Designing a nanobody against a Rheinheimera barstar-domain protein

A charged side chain gives up water when it enters an interface, and a binder has to repay that cost. The site on this target, a barstar (barnase inhibitor) domain-containing protein from Rheinheimera, is a largely helical surface where aspartates lie among leucines, tyrosines and lysines. A binder must therefore accommodate both charged and greasy groups.

Target sequence: MTDQHNNGSVLLQYIAAPSDAICLAKDGMLIKQTILASLQRHFSFPDYFGENLDAAYDLLLDIVDTLTEPTVWRFCTGSQVTTDYDALANWQQLMQDVMQYAQSKGIKLQVELFIEP

Starting nanobody: QVQLQESGGGLVQAGGSLRLSCAASGNISSNYIMGWYRQAPGKEREFVAGIRLEKIRYADSVKGRFTISRDNAKNTVYLQMNSLKPEDTAVYYCAAWDLKLLERYWGQGTQVTVSS

In silico complex, binder last:
Amino acid sequence: MTDQHNNGSVLLQYIAAPSDAICLAKDGMLIKQTILASLQRHFSFPDYFGENLDAAYDLLLDIVDTLTEPTVWRFCTGSQVTTDYDALANWQQLMQDVMQYAQSKGIKLQVELFIEP
Amino acid sequence: QVQLQESGGGLVQAGGSLRLSCAASGNISSNYIMGWYRQAPGKEREFVAGIRLEKIRYADSVKGRFTISRDNAKNTVYLQMNSLKPEDTAVYYCAAWDLKLLERYWGQGTQVTVSS
């Protein structure tokens, strides 16, 4: 299984996030629902009933297919949030799968997570 | 809960063919994202092929040689591997995402060895 601390993994940054980082938390909570909502909103996933979340992976890969230059996606935990660490670990696995797909297509994509206090 | 079980690995001569199968236990909807990954010794795990509904994706290194397909009645995904090369030697893993639960499932892997 993917090691979240090795090369080719999400890079963890324990410093203040850039202002354009995608925040995984909402209303003081970092949980499965806030993670998925952040991806849907930031990447402009279409709203359609019953399939938004199931399609999210394909939509991330479609975005990767459009990349023509080395790209960094930056996320943050948000400040002073209650964190579901299992959900966060699953988000890291999702990002690892997306980076592995990018590598299989010769596309350079790095994902960074800024862990804020 | 979903459990994945691979089969069909083995030793094959370069230029030969193998068909891998991945049987999933539990209720697998057509919305399930299923795929194959592989890991050679000393290398990072890499994407090979994926399927959801009618959408199919391949790594560039296998496009045209490998075909992924799904039999929903049997809850089984297949990887037909043709024109095999020594660089295809790896442990092949079946994997699935259930994004409603934000959960990833992996099989135990099956060894494919391509001899020159």
């Amino acid at each position: 299984m993917t090691d979240q601390h090795n090369n080719g993994s999400v890079l963890l940054q324990y410093i203040a996030a850039p202002s354009d980082a995608i925040c995984l938390a909402k209303d003081g909570m970092l949980i499965k629902q806030t993670i998925l909502a952040s991806l849907q909103r930031h990447f402009s996933f279409p709203d359609y009933f019953g399939e938004n979340l199931d399609a999210a992976y394909d939509l991330l890969l479609d975005i990767v297919d459009t990349l023509t230059e080395p790209t960094v996606w930056r996320f943050c935990t948000g400040s002073q949030v209650t964190t579901d660490y299992d959900a966060l670990a699953n988000w890291q696995q999702l990002m690892q799968d997306v980076m592995q797909y990018a590598q299989s297509k010769g596309i350079k994509l790095q994902v960074e997570l800024f862990i804020e206090p | 809960q979903v459990q994945l079980q691979e089969s069909g690995g083995g030793l094959v001569q370069a230029g030969g063919s193998l068909r891998l199968s991945c049987a999933a236990s539990g209720n697998i909807s057509s919305n399930y994202i299923m795929g194959w990954y592989r890991q050679a010794p000393g290398k990072e795990r890499e994407f090979v092929a994926g399927i959801r509904l009618e959408k199919i994706r391949y790594a560039d290194s296998v496009k045209g040689r490998f075909t992924i397909s799904r039999d929903n009645a049997k809850n089984t995904v297949y990887l037909q591997m043709n024109s095999l090369k020594p660089e295809d030697t790896a442990v092949y893993y079946c994997a699935a995402w259930d994004l409603k639960l934000l959960e990833r499932y992996w099989g135990q892997g099956t060894q494919v060895t391509v001899s020159s």

Nothing here is measured in a lab; structures and outcomes alike are computed. Residues are numbered sequentially along each chain, without an antibody numbering scheme. Every edit is in the binder, and each variant is compared with the parent, the best design so far.

1. Is predicted binding lower or higher after R57→H and L102→I? Much lower. In the parent, CDR2's R57 forms salt bridges with target D62 and D65, hydrogen bonds to target Y101 and the D58 backbone, and rests against target L61. CDR3's L102 lies on target K32, I35 and N90. The variant has no reliable pose. Histidine, shorter and mostly neutral, probably cannot cover arginine's many partners, though isoleucine may share the blame.

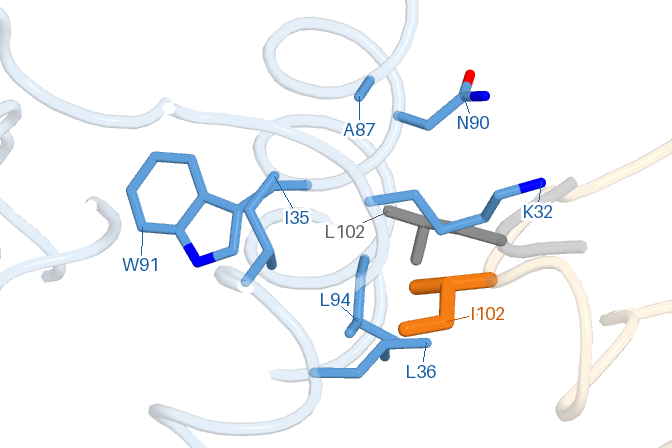
L102→I near target K32, I35 and N90, laid onto the parent's pose, with the old side chain gray, the new one orange and target residues blue. Dashes in these pictures mark polar contacts in a single prediction; the text goes by what most predictions agree on, which may be fewer bonds.

2. Would you expect R104→N to make a better or a worse binder? A worse one, by prediction. R104 in CDR3 pairs with target D97, and with asparagine the complex cannot be placed with confidence. This lone edit suggests that a long, positive side chain matters here.

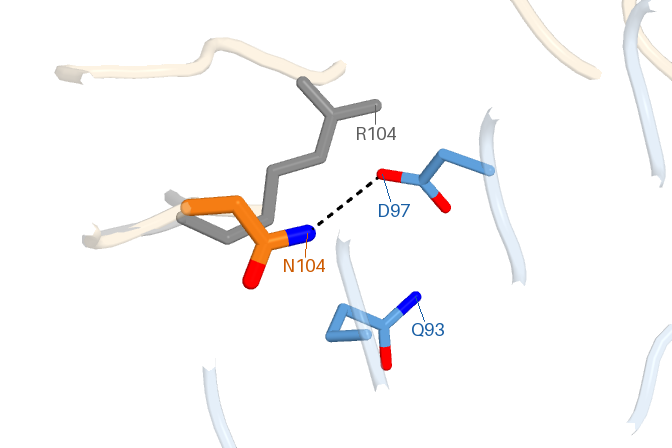
R104→N beside target Q93 and D97.

3. True or false: with R52→G and R57→Y, the binder is predicted to bind less well than the parent. True, and by a wide margin. R52 in CDR2 lies against target D54 and A55 and forms a salt bridge with target D58. No convincing pose emerges, plausibly because two positive charges leave an acidic patch at once, but their effects cannot be separated.

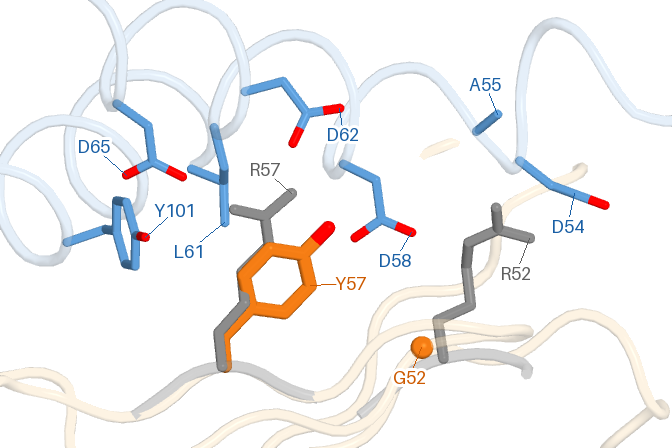
R52→G and R57→Y on the parent's pose, near target D54, D58, D62 and D65.

4. What do R52→Y and K100→G do to predicted binding? They strengthen it, and this variant becomes the parent. Tyrosine trades the salt bridge with target D58 for packing against A55 and D58. In CDR3, glycine gives up lysine's salt bridge with target D54 and only grazes L53 and D54. Meanwhile binder K55 picks up the pairing with target D58, and binder W97 settles against target Y57. Closer packing may outweigh the lost charges, though neither edit can claim the gain alone.

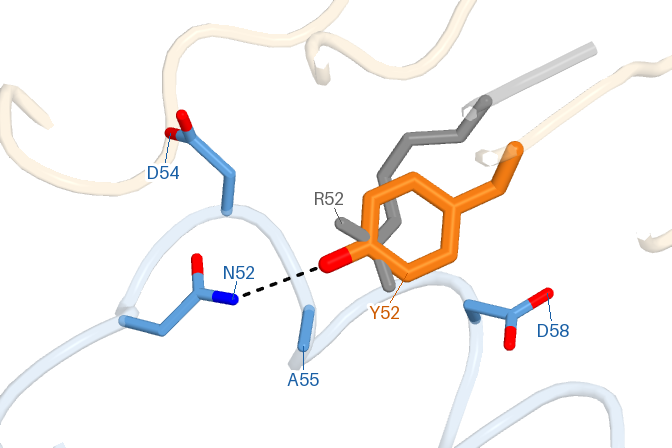
R52→Y with target N52, D54, A55 and D58.

5. Is modelled binding lower or higher after D98→N and L102→A? Higher, so both edits are carried forward. D98 in CDR3 sits near target D54, and the neutral amide presumably relieves that repulsion. Alanine abandons leucine's contacts with target K32, I35, A87 and N90, which evidently can be spared. Among other shifts, binder I33 gains contact with target D54 and binder L99 with target L53, while binder Y37 loses its hydrogen bond to target Y57 and meets Q100.

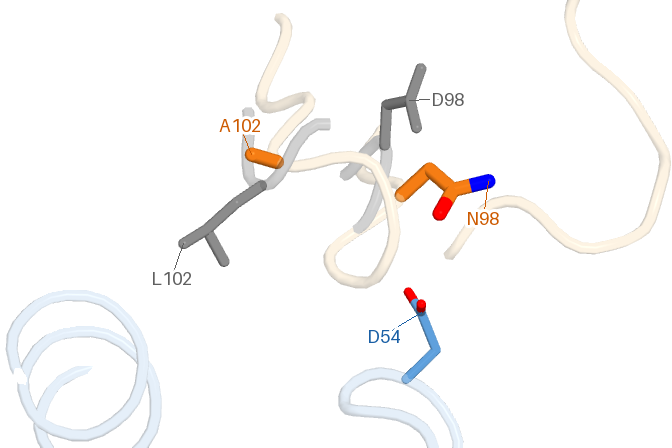
D98→N and L102→A with target D54, the old binder laid onto the new pose.

6. Do K55→R and R57→Y make a better or a worse binder? A far worse one, as predicted. In the parent, CDR2's K55 pairs with target D58 and D62, and binder R57 with both of those and D65. The variant finds no dependable pose. Since position 55 stays positive, the loss of arginine at 57 is the likelier cause.

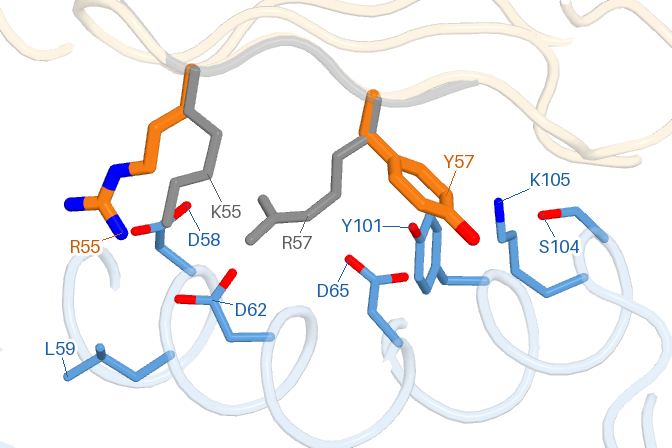
K55→R and R57→Y on the parent's pose, near target D58, D62, D65 and Y101.

7. True or false: with Y52→D and R104→K, predicted binding falls below the parent's. True, far below. Binder Y52 rests on target D54 and D58, where another carboxylate should be repelled. Lysine keeps the charge of R104 but may not reproduce its contacts with target Q93 and D97. With no trustworthy pose, either could be responsible.

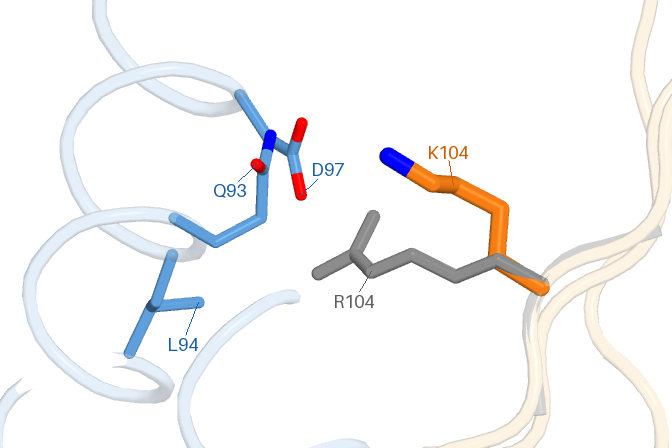
R104→K on the parent's pose, near target Q93, L94 and D97.

8. What does Y58→L do to computed binding? It weakens it greatly. Y58 in CDR2 makes a backbone hydrogen bond to target K105, whereas leucine keeps no stable contact. The pose shifts, and binder K55 loses its salt bridge with target D58. Leucine has the same backbone, so tyrosine's side chain may help hold this part of the binder in position.

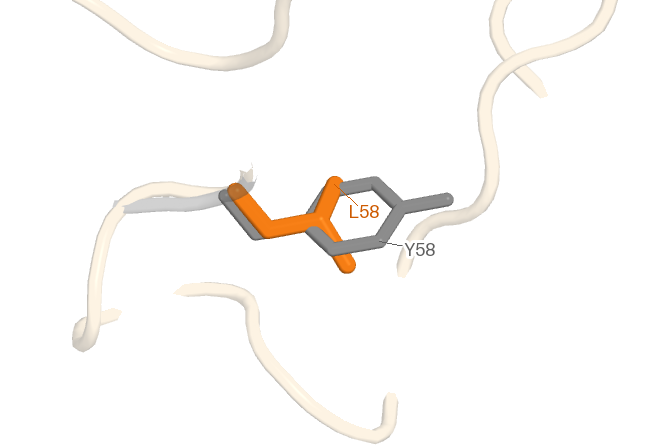
Y58→L, the old binder laid onto the new pose, with no target residue close enough to draw.

9. Is predicted binding lower or higher after L101→D? Higher, and the edit joins the parent. Neither leucine nor aspartate at this CDR3 position touches the target consistently, so the contacts do not explain the gain. An effect on the loop's shape or solvation is only a guess.

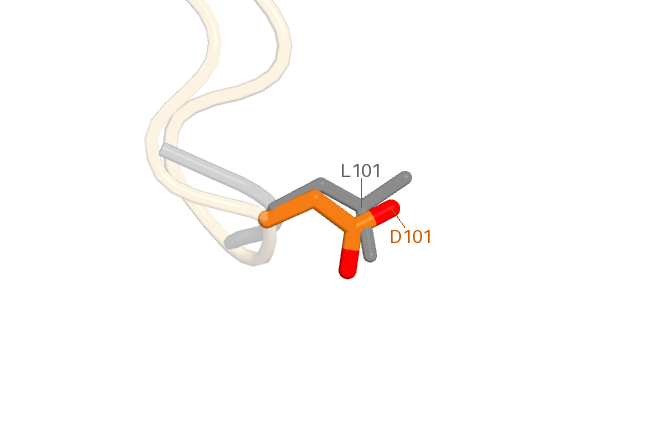
L101→D, with no target residue close enough to draw.

10. Would you judge that Y52→H and R57→K make a better or a worse binder? The prediction is far worse, with no credible pose. Histidine offers a smaller ring to target D54 and D58. Lysine keeps the charge but lacks arginine's flat guanidinium group, which can hydrogen bond in several directions. Charge alone may be insufficient among target D58, D62 and D65, although the histidine clouds that inference.

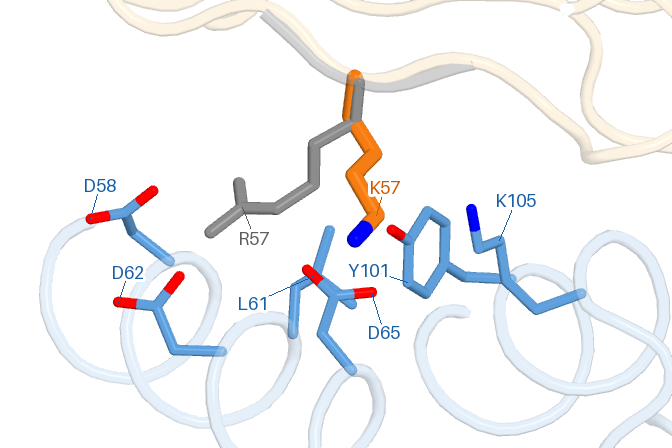
R57→K on the parent's pose, near target D58, L61, D62, D65 and Y101.

11. True or false: with Y52→F and Y58→F, the binder is expected to bind less well. True, much less well. Each edit removes only a hydroxyl. Binder F52 still lies on target D54 and D58, but F58 loses the backbone bond to target K105, and binder L99 loses packing on target D54. At least one hydroxyl seems to matter, though the contacts do not show why.

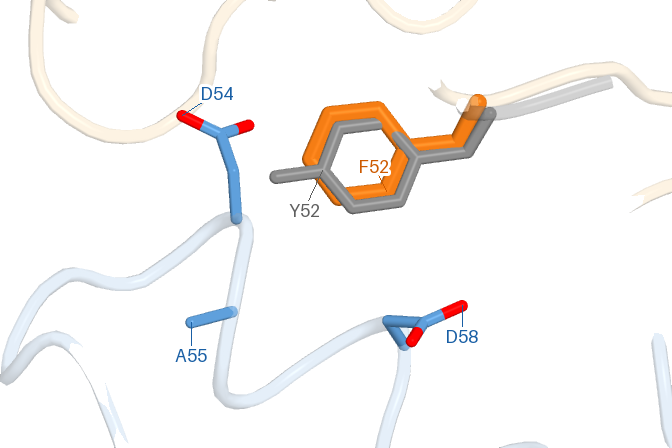
Y52→F beside target D54, A55 and D58.

12. What do Y52→W and K55→T do to predicted binding? They weaken it sharply, leaving the pose unresolved. Tryptophan may be too bulky for tyrosine's place against target D54 and D58, while short, neutral threonine cannot replace lysine's salt bridge with target D62.

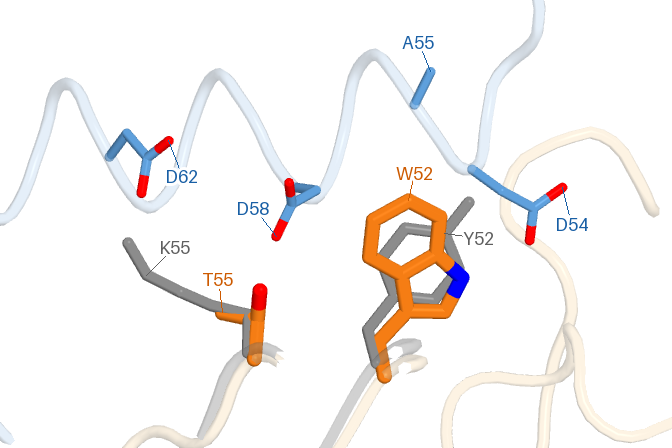
Y52→W and K55→T on the parent's pose, near target D54, A55, D58 and D62.

13. Is computed binding lower or higher after K55→S and Y58→R? Much lower, and no firm pose is found. Serine removes the charge facing target D62, and arginine replaces the tyrosine whose backbone binds target K105. Either change could loosen CDR2.

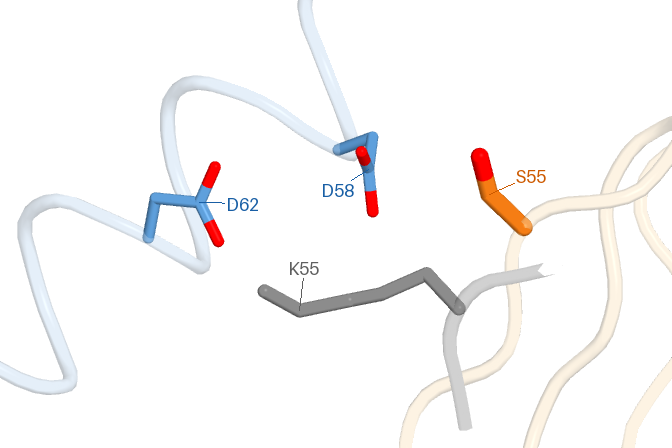
K55→S with target D58 and D62.

14. Do K55→H and Y58→W give a better or a worse binder? A much worse one in the prediction. Histidine touches and hydrogen bonds to target D58 but gives up the salt bridge with D62. Tryptophan only brushes target K105, losing the backbone bond. Binder K63 no longer sits close to that like-charged lysine, but any relief seems too small to compensate.

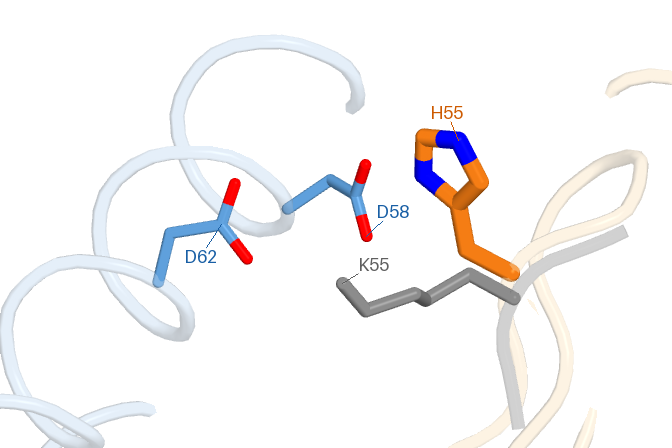
K55→H with target D58 and D62.

15. True or false: with L99→G and G100→D, predicted binding no longer matches the parent's. True; it drops steeply. In the parent, CDR3's L99 nestles against target L53, D54 and Y57, and the backbones of both edited residues hydrogen bond to D54. G99 keeps only its backbone bond, D100 merely skims target K32, N52 and N90, and the pose moves. Lost hydrophobic packing and a new acid near target D54 are both plausible causes.

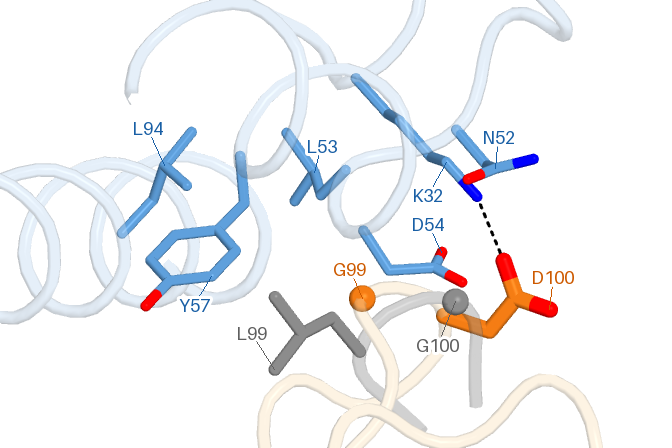
L99→G and G100→D among target K32, N52, L53, D54 and Y57.

16. What do I33→M and G100→L do to modelled binding? They weaken it substantially. In CDR1, methionine keeps isoleucine's contact with target Y57 but loses D54. Binder L100 leans on target D54, its backbone now bonding to target K32 instead, and binder L99 loses target L53. A side chain at 100 may disturb the loop's fit, though methionine could also contribute.

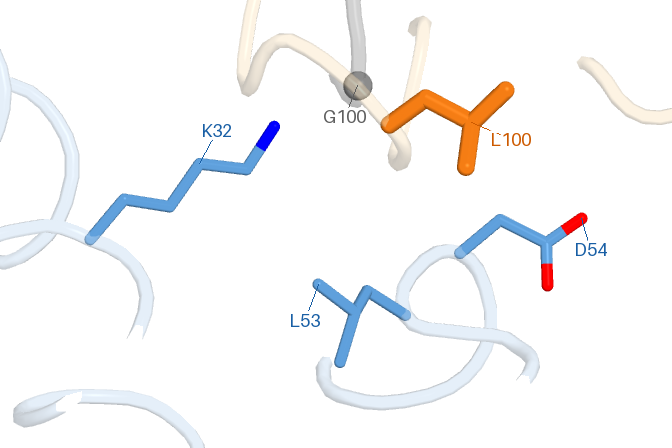
G100→L with target K32, L53 and D54.

The best design overall is variant 9, carrying R52→Y, D98→N, K100→G, L101→D and L102→A. It has a confident modelled interface and is predicted to bind far better than the start.

Final nanobody: QVQLQESGGGLVQAGGSLRLSCAASGNISSNYIMGWYRQAPGKEREFVAGIYLEKIRYADSVKGRFTISRDNAKNTVYLQMNSLKPEDTAVYYCAAWNLGDAERYWGQGTQVTVSS

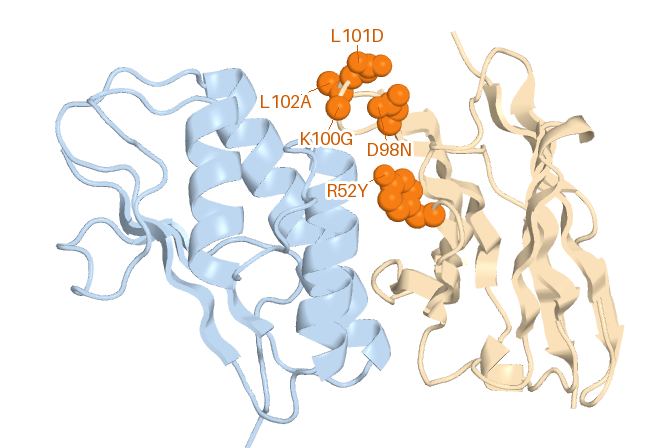
The whole final complex, with the target pale blue, the binder pale orange and side chains that differ from the start as orange spheres.

The predictions favor positive side chains at particular places: binder R57 against target D58, D62 and D65, K55 against target D62, and R104 against target D97. Around target L53, D54 and Y57, they favor packing and backbone hydrogen bonds, supplied by binder I33, Y52, W97, L99 and G100, with a neutral residue at 98. At the other end, binder F47 covers target Y101 and S104, while binder Y58 and D60 hold target K105. Away from steady contact, the binder's CDR3 does well with aspartate at 101 and alanine at 102.

The predictions argue against acids near target D54 and D58, against losing the hydrophobic side chain at binder 99, and against replacing binder K55, R57, Y58 or R104, even with similar residues. Of these positions, only 58 and 104 are tested alone, so the advice on the others rests on paired edits.